# Designing an antibody Fv against a Flavobacteriaceae DUF1573 domain-containing protein

Target sequence: MKNFFAIMMFVFAGVAMNAQANMKFDTDVVDYGTIIQNADGVRTFKVTNTGNEDLIIKDIKSTCGCTVPQKPKGPIAPGATAEIKVKYDTKRLGPIRKTITVYANTENSPYPLKIKGMINKE

Starting heavy (HC) and light (LC) chains, each numbered sequentially: VH: EVQLVESGGGLVQPDGSLRLSCAVSGYSISDMSEWNWIRQAPGKGLEWVASVDSEGDIDYNPSVKGRITISRDDSKNTFYLQMNSLRAEDTAVYYCARLLELSFGFAFGVWGQGTLVTVSS VL: DIQLTQSPSSLSASVGDRVTITCRASQSIDVFGISQLNWYQQKPGKAPKLLIYAADKLHSGVPSRFSGSGSGTDFTLTISSLQPEDFATYYCQQQEDYAPTFGQGTKVEIK

This is the structural model for those sequences.
């Protein structure tokens, strides 16, 4: 009879549901593999909004002019998936090793993405 | 406010060497950005020379490859252009410039004042 | 290399004139449908100053009398009403690839 008081404290602990968006990427790294100079440089990251507010991609930044991101059009509804495109300048020979940083209305912003690969001479 | 200041220009003999410095203030060169050298021969247009980014990737204009080296020192917030085997055609004002990432692309939005390199006998 | 050819090489104009400068690229400089063409102003003894980026976007602090237009390979810088401080040399520049190139310049002189 003395241990029944511990059970009653949990029943009405409401979870405070904060309205927020969240970014979930299928992968943080896209590998071009080994490709030939002037090959198609466009690749895609897939992002899902796992939050309960619209996901807004505010900006996507890269480290050089050789790597151009394109953010998705408009807000991403809760549960929806969108694409972030990146174009690498495949005229540039040698290793691909670049960071693309996604800025959004989420707690896991800023979010780093990576591209890697190798560009060989034709 | 980001500022770039070049130093180290001057008169040098053919086949000589010179090191240019670009001191950066108001922004860490280790943060996401690309740092460039751009030159202008007297009475001529602008020519891109070299770049280094925050990940250590380097690119050169083919016209200078093998004679010119870009480098950086994050502890001094400074990047450099080492020029060797200098020729008369290397005579120019040398600018350092920061490549800005803008919403729709990239542009050279911050420039130093330039430093003159003269190669003559 | 992507070559940029400006026209004219020089022009003479009066304060208040509308000035038009063209830049032609040897190949398309579009990335994701946006032309990577920048315009710079340079006065004697000074560094270049960014005016226009992405063909038609006015850089912060640049007067609205400057505008850019064009896409793909053909681009125009316009000064709607030339001011005394606008007598300078103007350069186009492409940023489509890792090795940017500049046009040869257009000198705008007092008539």
């Amino acid at each position: 009879m003395k241990n029944f008081f511990a059970i009653m404290m949990f029943v009405f602990a409401g979870v405070a549901m904060n309205a927020q968006a969240n970014m979930k990427f299928d992968t943080d790294v896209v590998d071009y593999g080994t490709i030939i100079q002037n090959a198609d440089g466009v690749r895609t990251f897939k992002v899902t909004n796992t939050g309960n507010e619209d996901l807004i991609i505010k900006d996507i930044k890269s480290t050089c002019g050789c790597t151009v991101p394109q953010k998705p059009k408009g807000p991403i509804a809760p549960g929806a998936t969108a694409e972030i495109k990146v174009k690498y300048d495949t005229k540039r020979l040698g290793p691909i090793r670049k960071t693309i940083t996604v800025y959004a209305n989420t707690e896991n912003s800023p979010y780093p993405l990576k591209i890697k690969g190798m560009i060989n001479k034709e | 406010e980001v500022q770039l200041v070049e130093s180290g220009g001057g008169l040098v003999q053919p086949d000589g060497s010179l090191r240019l410095s670009c001191a950066v203030s108001g922004y860490s060169i280790s943060d996401m950005s690309e740092w460039n050298w751009i030159r202008q021969a007297p009475g001529k247009g602008l020519e891109w020379v070299a770049s280094v980014d925050s990940e250590g990737d380097i690119d050169y204009n083919p016209s200078v490859k093998g004679r010119i080296t870009i480098s950086r020192d994050d502890s001094k917030n400074t990047f450099y252009l080492q020029m060797n085997s200098l020729r008369a055609e290397d005579t120019a004002v040398y600018y350092c410039a920061r490549l800005l990432e803008l919403s729709f692309g990239f542009a050279f939005g911050v420039w130093g004042q330039g430093t003159l390199v003269t190669v003559s006998s | 290399d992507i070559q940029l050819t400006q026209s004219p090489s020089s022009l003479s104009a009066s304060v208040g004139d509308r000035v038009t400068i063209t830049c032609r690229a040897s190949q398309s400089i579009d990335v994701f449908g946006i032309s990577q063409l920048n315009w710079y102003q340079q006065k004697p003894g000074k560094a270049p100053k960014l005016l226009i980026y992405a063909a038609d976007k006015l850089h912060s602090g640049v007067p609205s009398r400057f505008s850019g237009s064009g896409s793909g390979t053909d681009f125009t810088l316009t000064i709607s009403s030339l001011q005394p401080e606008d007598f300078a040399t103007y350069y186009c520049q492409q940023q489509e690839d890792y090795a940017p190139t500049f046009g040869q310049g257009t000198k705008v002189e007092i008539k």

All structures and binding effects described here are computed, not measured.

## Variant 1

What is the expected affinity change for HC Glu34Gln with LC Glu96Tyr?

Prediction: An increase, so this variant becomes the reference on which further mutations are made. HC Gln34 rests against target Cys64, as the glutamate did. LC Tyr96 gives up a salt bridge to target Lys91 and only grazes the surface. Shedding charge may make the interface easier to bury, but neither mutation is tested alone.

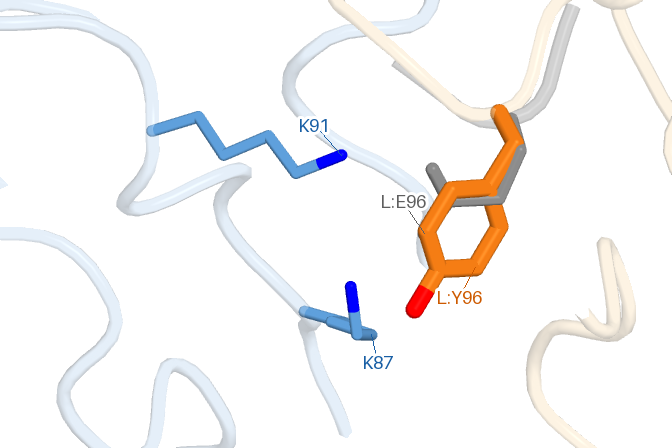
LC Glu96Tyr beside target Lys87 and Lys91, with the old side chain gray, the new one orange and target residues blue. Only one of the repeated predictions is pictured each time, with dashes for its possible hydrogen bonds; some don't hold up in repeat predictions, and the text doesn't count them.

## Variant 2

Would LC Phe32Arg with LC Asp97Leu disrupt binding to the target?

Prediction: Yes, severely, and the reference stays. The variant cannot be placed reliably on the target. In the reference, LC Phe32 lies against a broad target patch that includes Val42, Val86, Lys85 and Lys87, while LC Asp97 pairs with target Lys91. Arginine probably suits neither the valines nor the lysines, and leucine cannot form a salt bridge.

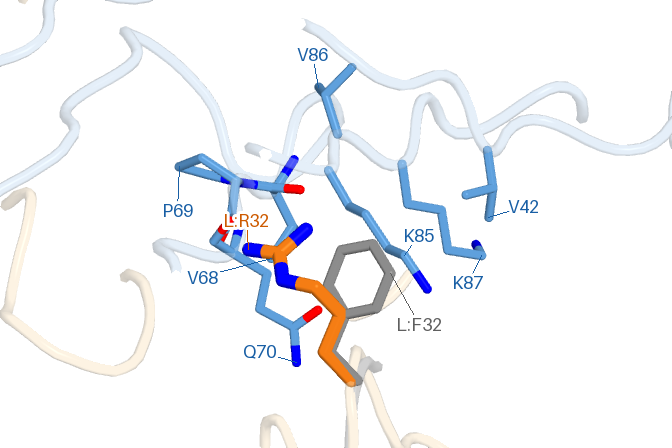
LC Phe32Arg, laid onto the reference pose, among target Val42, Val68 to Gln70 and Lys85 to Lys87.

## Variant 3

How would you characterise the effect of HC Ser33Lys with HC Phe106Ser on binding?

Prediction: Neutral, so neither is kept. HC position 33 still only brushes target Thr63. HC Ser106 loses the ring's packing against target Ser62, Cys64 and Gly65. Either that packing adds little, or gains elsewhere compensate, such as a hydrogen bond from HC Ser103 to target Asp59.

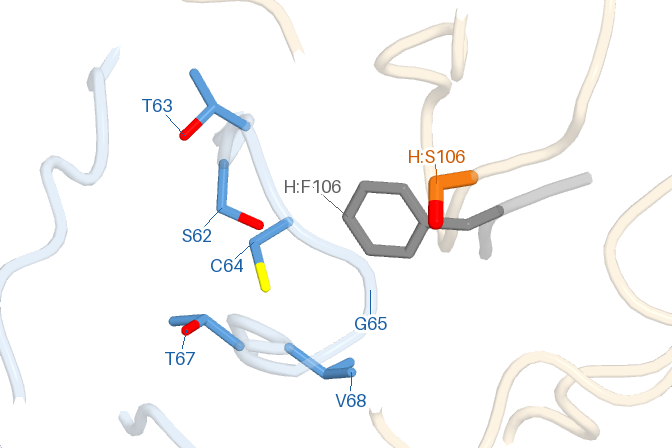
HC Phe106Ser beside target Ser62 to Gly65.

## Variant 4

Could you say whether HC Asp57Thr with HC Leu99Phe is favourable for binding?

Prediction: Neither favourable nor harmful, and the reference stands. HC Thr57 trades salt bridges to target Arg97 and Lys98 for a hydrogen bond to that lysine. HC Phe99 reaches target Gly65 as well as Cys64, and HC Glu55 now pairs with target Lys98, perhaps offsetting the loss.

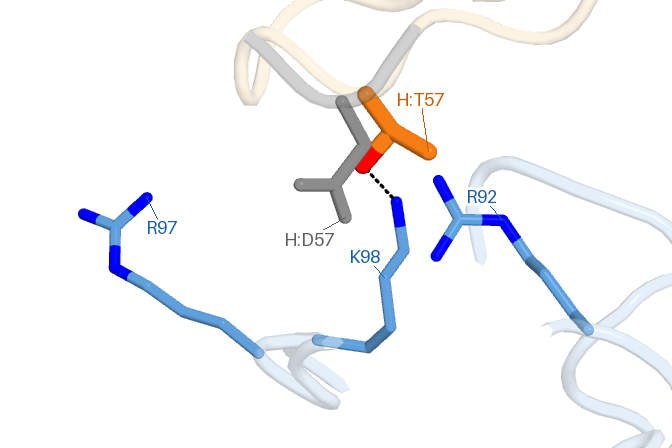
HC Asp57Thr near target Arg92, Arg97 and Lys98.

## Variant 5

Is the variant with HC Gln34Asn and LC Gln95Tyr worse at binding than the reference?

Prediction: No, they are comparable, and neither mutation is adopted. The shorter HC Asn34 exchanges contact with target Cys64 for a hydrogen bond to the backbone of target Thr63. LC position 95 hardly reaches target Gly65 with either side chain.

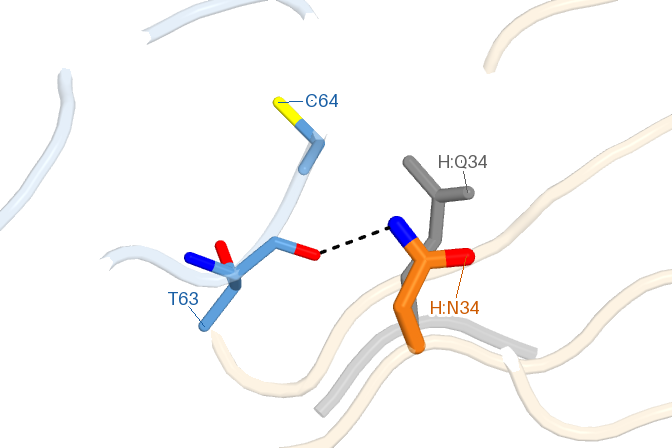
HC Gln34Asn beside target Thr63 and Cys64.

## Variant 6

What is the expected affinity change for HC Ser54Gly with HC Asp59Glu?

Prediction: A decrease, so both are dropped. HC Glu59 preserves the salt bridge to target Arg92, and HC position 54 still skims target Thr63. These contacts do not explain the decline, though glycine may loosen its loop.

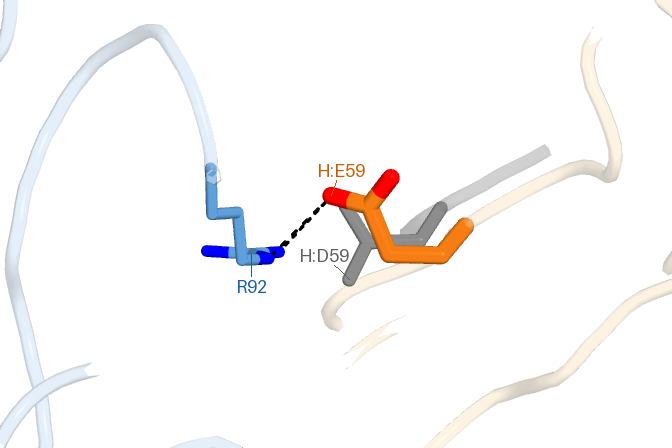
HC Asp59Glu facing target Arg92.

## Variant 7

Would HC Ser33Thr with HC Phe106Leu disrupt binding?

Prediction: No, binding looks undisturbed, and the reference remains. HC position 33 stays peripheral. HC Leu106 keeps contact with target Cys64 but withdraws from Ser62 and Gly65, again suggesting that the phenyl ring is replaceable.

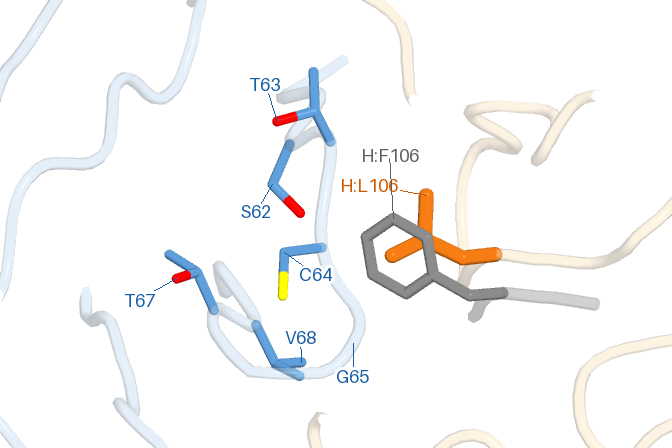
HC Phe106Leu alongside target Ser62 to Gly65.

## Variant 8

What effect does HC Phe106Ile with LC Phe32His have on binding?

Prediction: A very unfavourable one, so both are discarded. HC Ile106 still meets target Cys64 and Gly65. LC His32 gains a hydrogen bond to the backbone of target Val68 but loses target Val42, Pro69 and Lys85 to Lys87. Since HC position 106 has tolerated other replacements, the smaller, more polar histidine is the likelier cause.

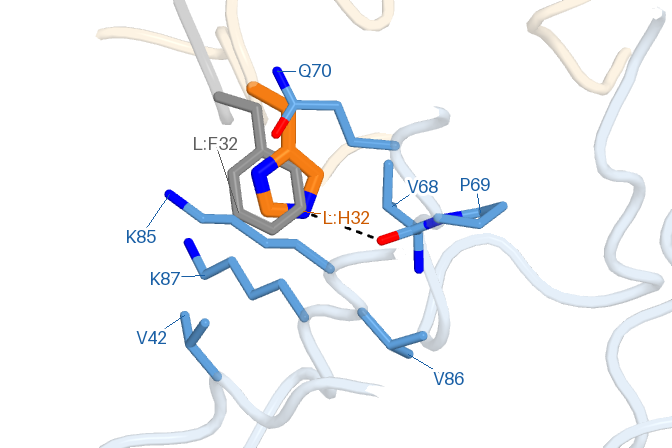
LC Phe32His among target Val42, Val68 to Gln70 and Lys85 to Lys87.

## Variant 9

Could you say whether HC Glu55Ser with HC Asp57Glu is a favourable change for binding?

Prediction: No, it is strongly unfavourable, and the reference holds. HC Glu55 hydrogen-bonds to target Thr63, Arg97 and Thr99, whereas serine merely grazes target Lys98. HC Glu57 keeps a salt bridge to target Arg97 and switches from Lys98 to Arg92. Serine is probably too short to sustain the glutamate's network.

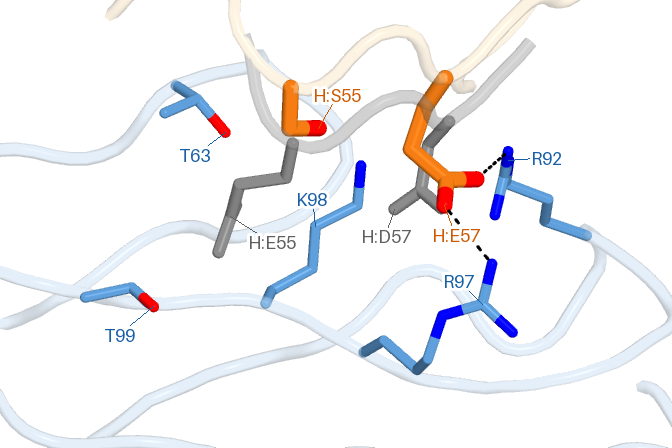
HC Glu55Ser and Asp57Glu near target Thr63, Arg92 and Arg97 to Thr99.

## Variant 10

Is the variant with HC Asp53Tyr and HC Glu101Gly worse at binding than the reference?

Prediction: No, they are about level, so the reference is unchanged. HC Tyr53 replaces polar bonds to target Thr63 and Lys98 with packing against target Cys64 and Arg92. HC Gly101 loses most contact with target Lys61 but removes a negative charge near target Asp59. Gains and losses may cancel.

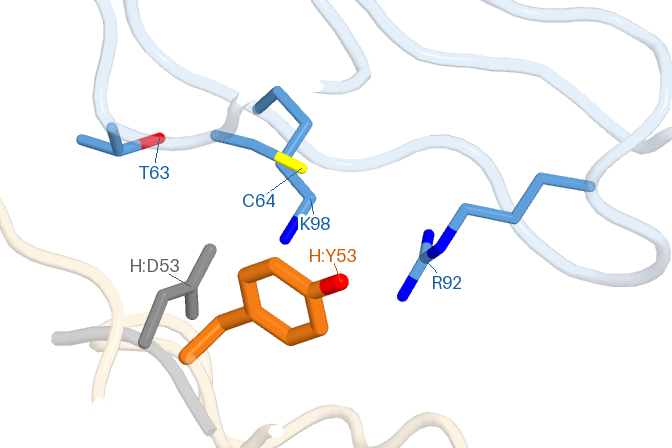
HC Asp53Tyr among target Thr63, Cys64, Arg92 and Lys98.

## Variant 11

What is the expected affinity change for LC Val31His with LC Tyr96Lys?

Prediction: A large decrease, and neither is kept. LC His31 contacts target Val68 and Lys87, as valine did. LC Lys96 replaces a glancing tyrosine and brings positive charge close to target Lys87. Repulsion is a plausible cause, though the histidine may contribute.

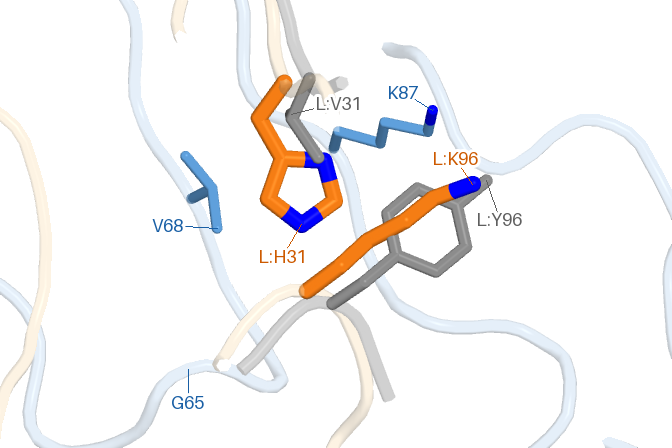
LC Val31His and Tyr96Lys near target Gly65, Val68 and Lys87.

## Variant 12

Would HC Ser54Asp with HC Phe106Leu disrupt binding?

Prediction: No, binding looks much the same, and the reference stays. HC Asp54, like serine, scarcely meets target Thr63. HC Leu106 covers target Thr63 and Cys64 instead of Ser62, Cys64 and Gly65, apparently an even exchange.

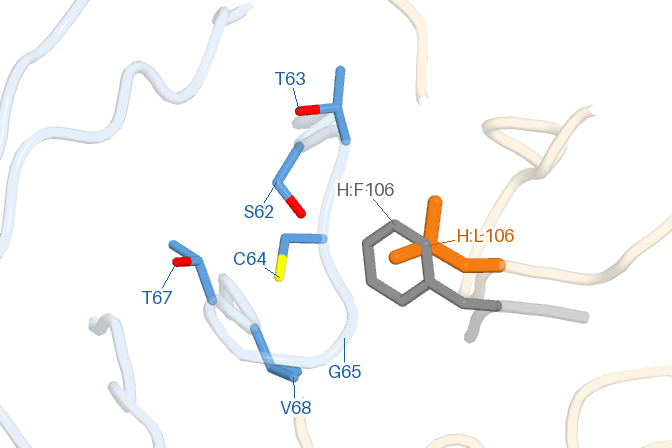
HC Phe106Leu next to target Ser62 to Gly65.

## Variant 13

How would you characterise the effect of HC Leu102Pro with HC Phe106Tyr on binding?

Prediction: Favourable. Binding improves, and this variant becomes the reference. HC Tyr106 retains the ring's contacts, extends to target Thr67 and hydrogen-bonds to the backbone of target Cys64 and Thr67. HC position 102 has no lasting target contact before or after. The new bonds are the likelier explanation, but proline could help by stiffening the loop.

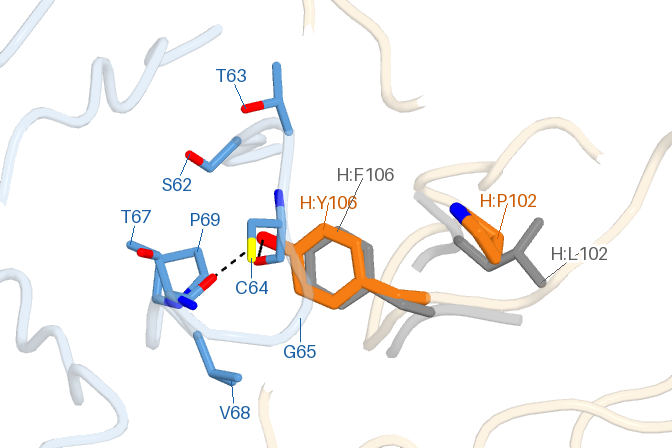
HC Phe106Tyr and Leu102Pro with target Ser62 to Gly65 and Thr67 to Pro69.

## Variant 14

Could you say whether HC Tyr106Lys with LC Tyr96Asp favours binding?

Prediction: No, it is unfavourable, and both are dropped. HC Lys106 hydrogen-bonds to target Ser62 and the Thr67 backbone, but loses the bond to target Cys64 and the packing against Thr67. LC position 96 remains marginal. A flexible lysine probably fits this loop less well than tyrosine.

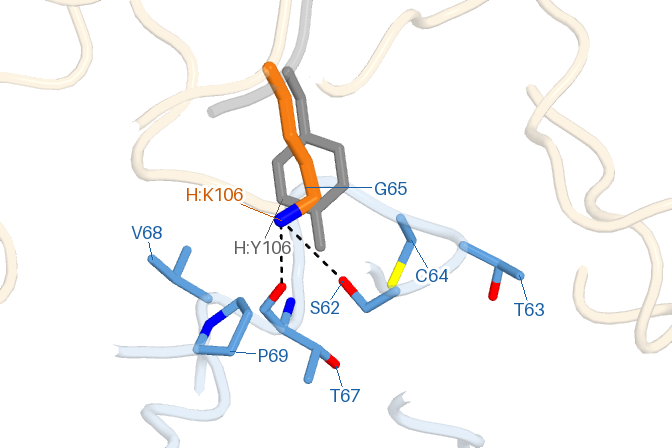
HC Tyr106Lys beside target Ser62 to Gly65 and Thr67.

## Variant 15

Is the variant with HC Tyr106Trp and LC Tyr98Ala worse at binding than the reference?

Prediction: Yes, worse, so it is set aside. HC Trp106 keeps the hydrogen bond to the target backbone at Thr67 but not at Cys64. LC Ala98 retains its backbone bond to target Asp89, yet no longer lies against Asp89, Lys91 or Arg92. Either loss could matter.

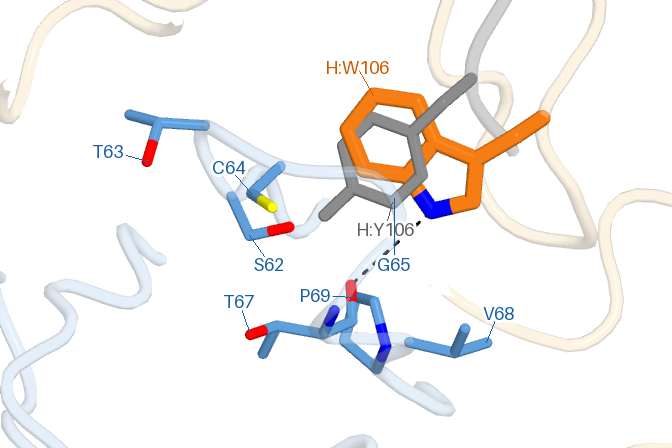
HC Tyr106Trp alongside target Ser62 to Gly65 and Thr67.

## Variant 16

What is the expected affinity change for HC Asp57Gly with HC Tyr106Ile?

Prediction: A decrease, and the reference stands. HC Gly57 forfeits salt bridges to target Arg97 and Lys98. HC Ile106 contacts only target Gly65, and its side chain cannot make tyrosine's hydrogen bonds. Both changes may contribute.

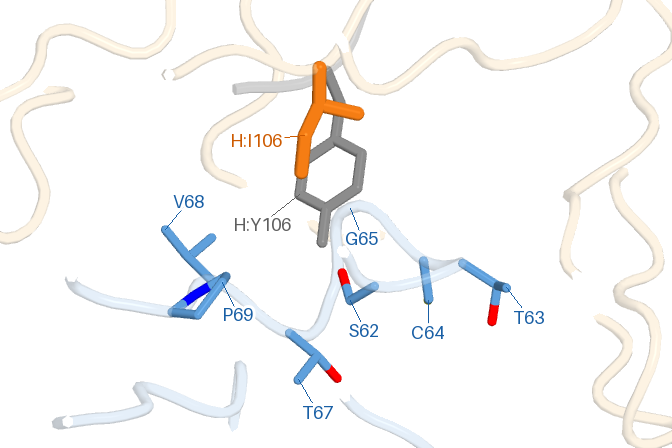
HC Tyr106Ile near target Ser62 to Gly65 and Thr67.

## Variant 17

Would HC Asp53Gly with LC Tyr98Thr disrupt binding?

Prediction: Yes, badly, so neither is adopted. HC Gly53 loses the bonds to target Thr63 and Lys98 and, unlike the earlier tyrosine, offers no packing in return. LC Thr98 adds a hydrogen bond to target Asp89 but stops packing against Asp89 and Lys91. The smaller side chains probably leave both sites poorly filled.

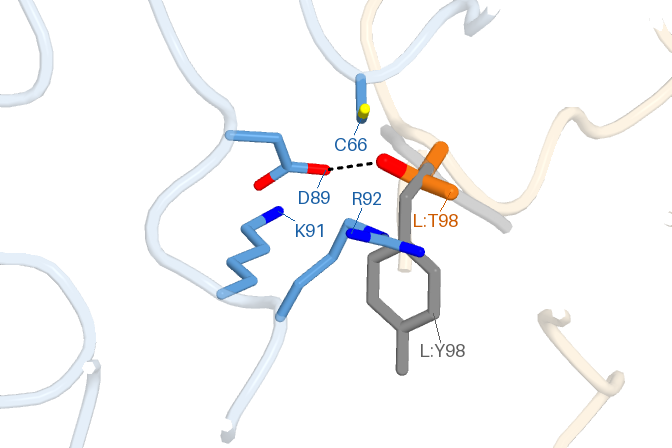
LC Tyr98Thr among target Cys66, Asp89, Lys91 and Arg92.

## What this target wants from a binder

Variant 13 is the best design overall and is predicted to bind far better than the start, with a confidently modelled interface. It carries HC Glu34Gln, HC Leu102Pro, HC Phe106Tyr and LC Glu96Tyr.

Final sequence: VH: EVQLVESGGGLVQPDGSLRLSCAVSGYSISDMSQWNWIRQAPGKGLEWVASVDSEGDIDYNPSVKGRITISRDDSKNTFYLQMNSLRAEDTAVYYCARLLEPSFGYAFGVWGQGTLVTVSS VL: DIQLTQSPSSLSASVGDRVTITCRASQSIDVFGISQLNWYQQKPGKAPKLLIYAADKLHSGVPSRFSGSGSGTDFTLTISSLQPEDFATYYCQQQYDYAPTFGQGTKVEIK

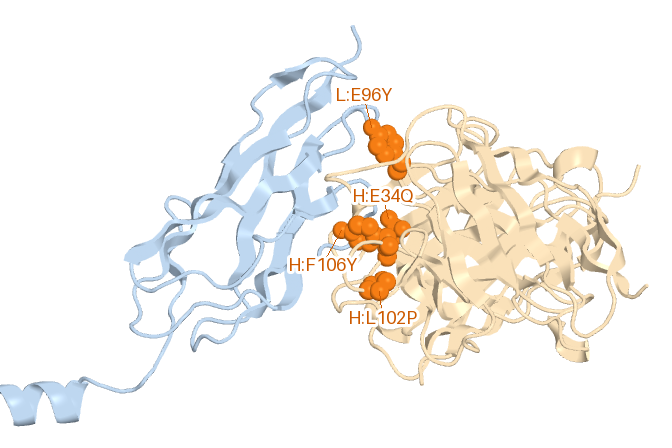
The final complex, with the target pale blue, the binder pale orange and side chains that differ from the start as orange spheres.

Because the mutations come in pairs, advice on single positions is an inference. The predictions favour aromatic side chains across the interface: LC Phe32 on the patch around target Val42 and Val86, LC Tyr98 along target Lys91 and Arg92, and HC Tyr106, which both packs against and hydrogen-bonds to the target backbone around Cys64 and Thr67.

They also favour acidic residues facing target Arg92, Arg97 and Lys98. HC Asp53, Glu55, Asp57 and Asp59 fill this role, with Glu55 also reaching target Thr99, while LC Asp97 pairs with target Lys91. HC positions 53 and 57 appear to accept substitutes that make contacts of their own. Uncharged residues look preferable at HC position 34 and LC position 96.

The predictions disfavour arginine or histidine at LC position 32, positive charge near target Lys87, small side chains at HC position 55 or LC position 98, and glycine at HC positions 53, 54 or 57.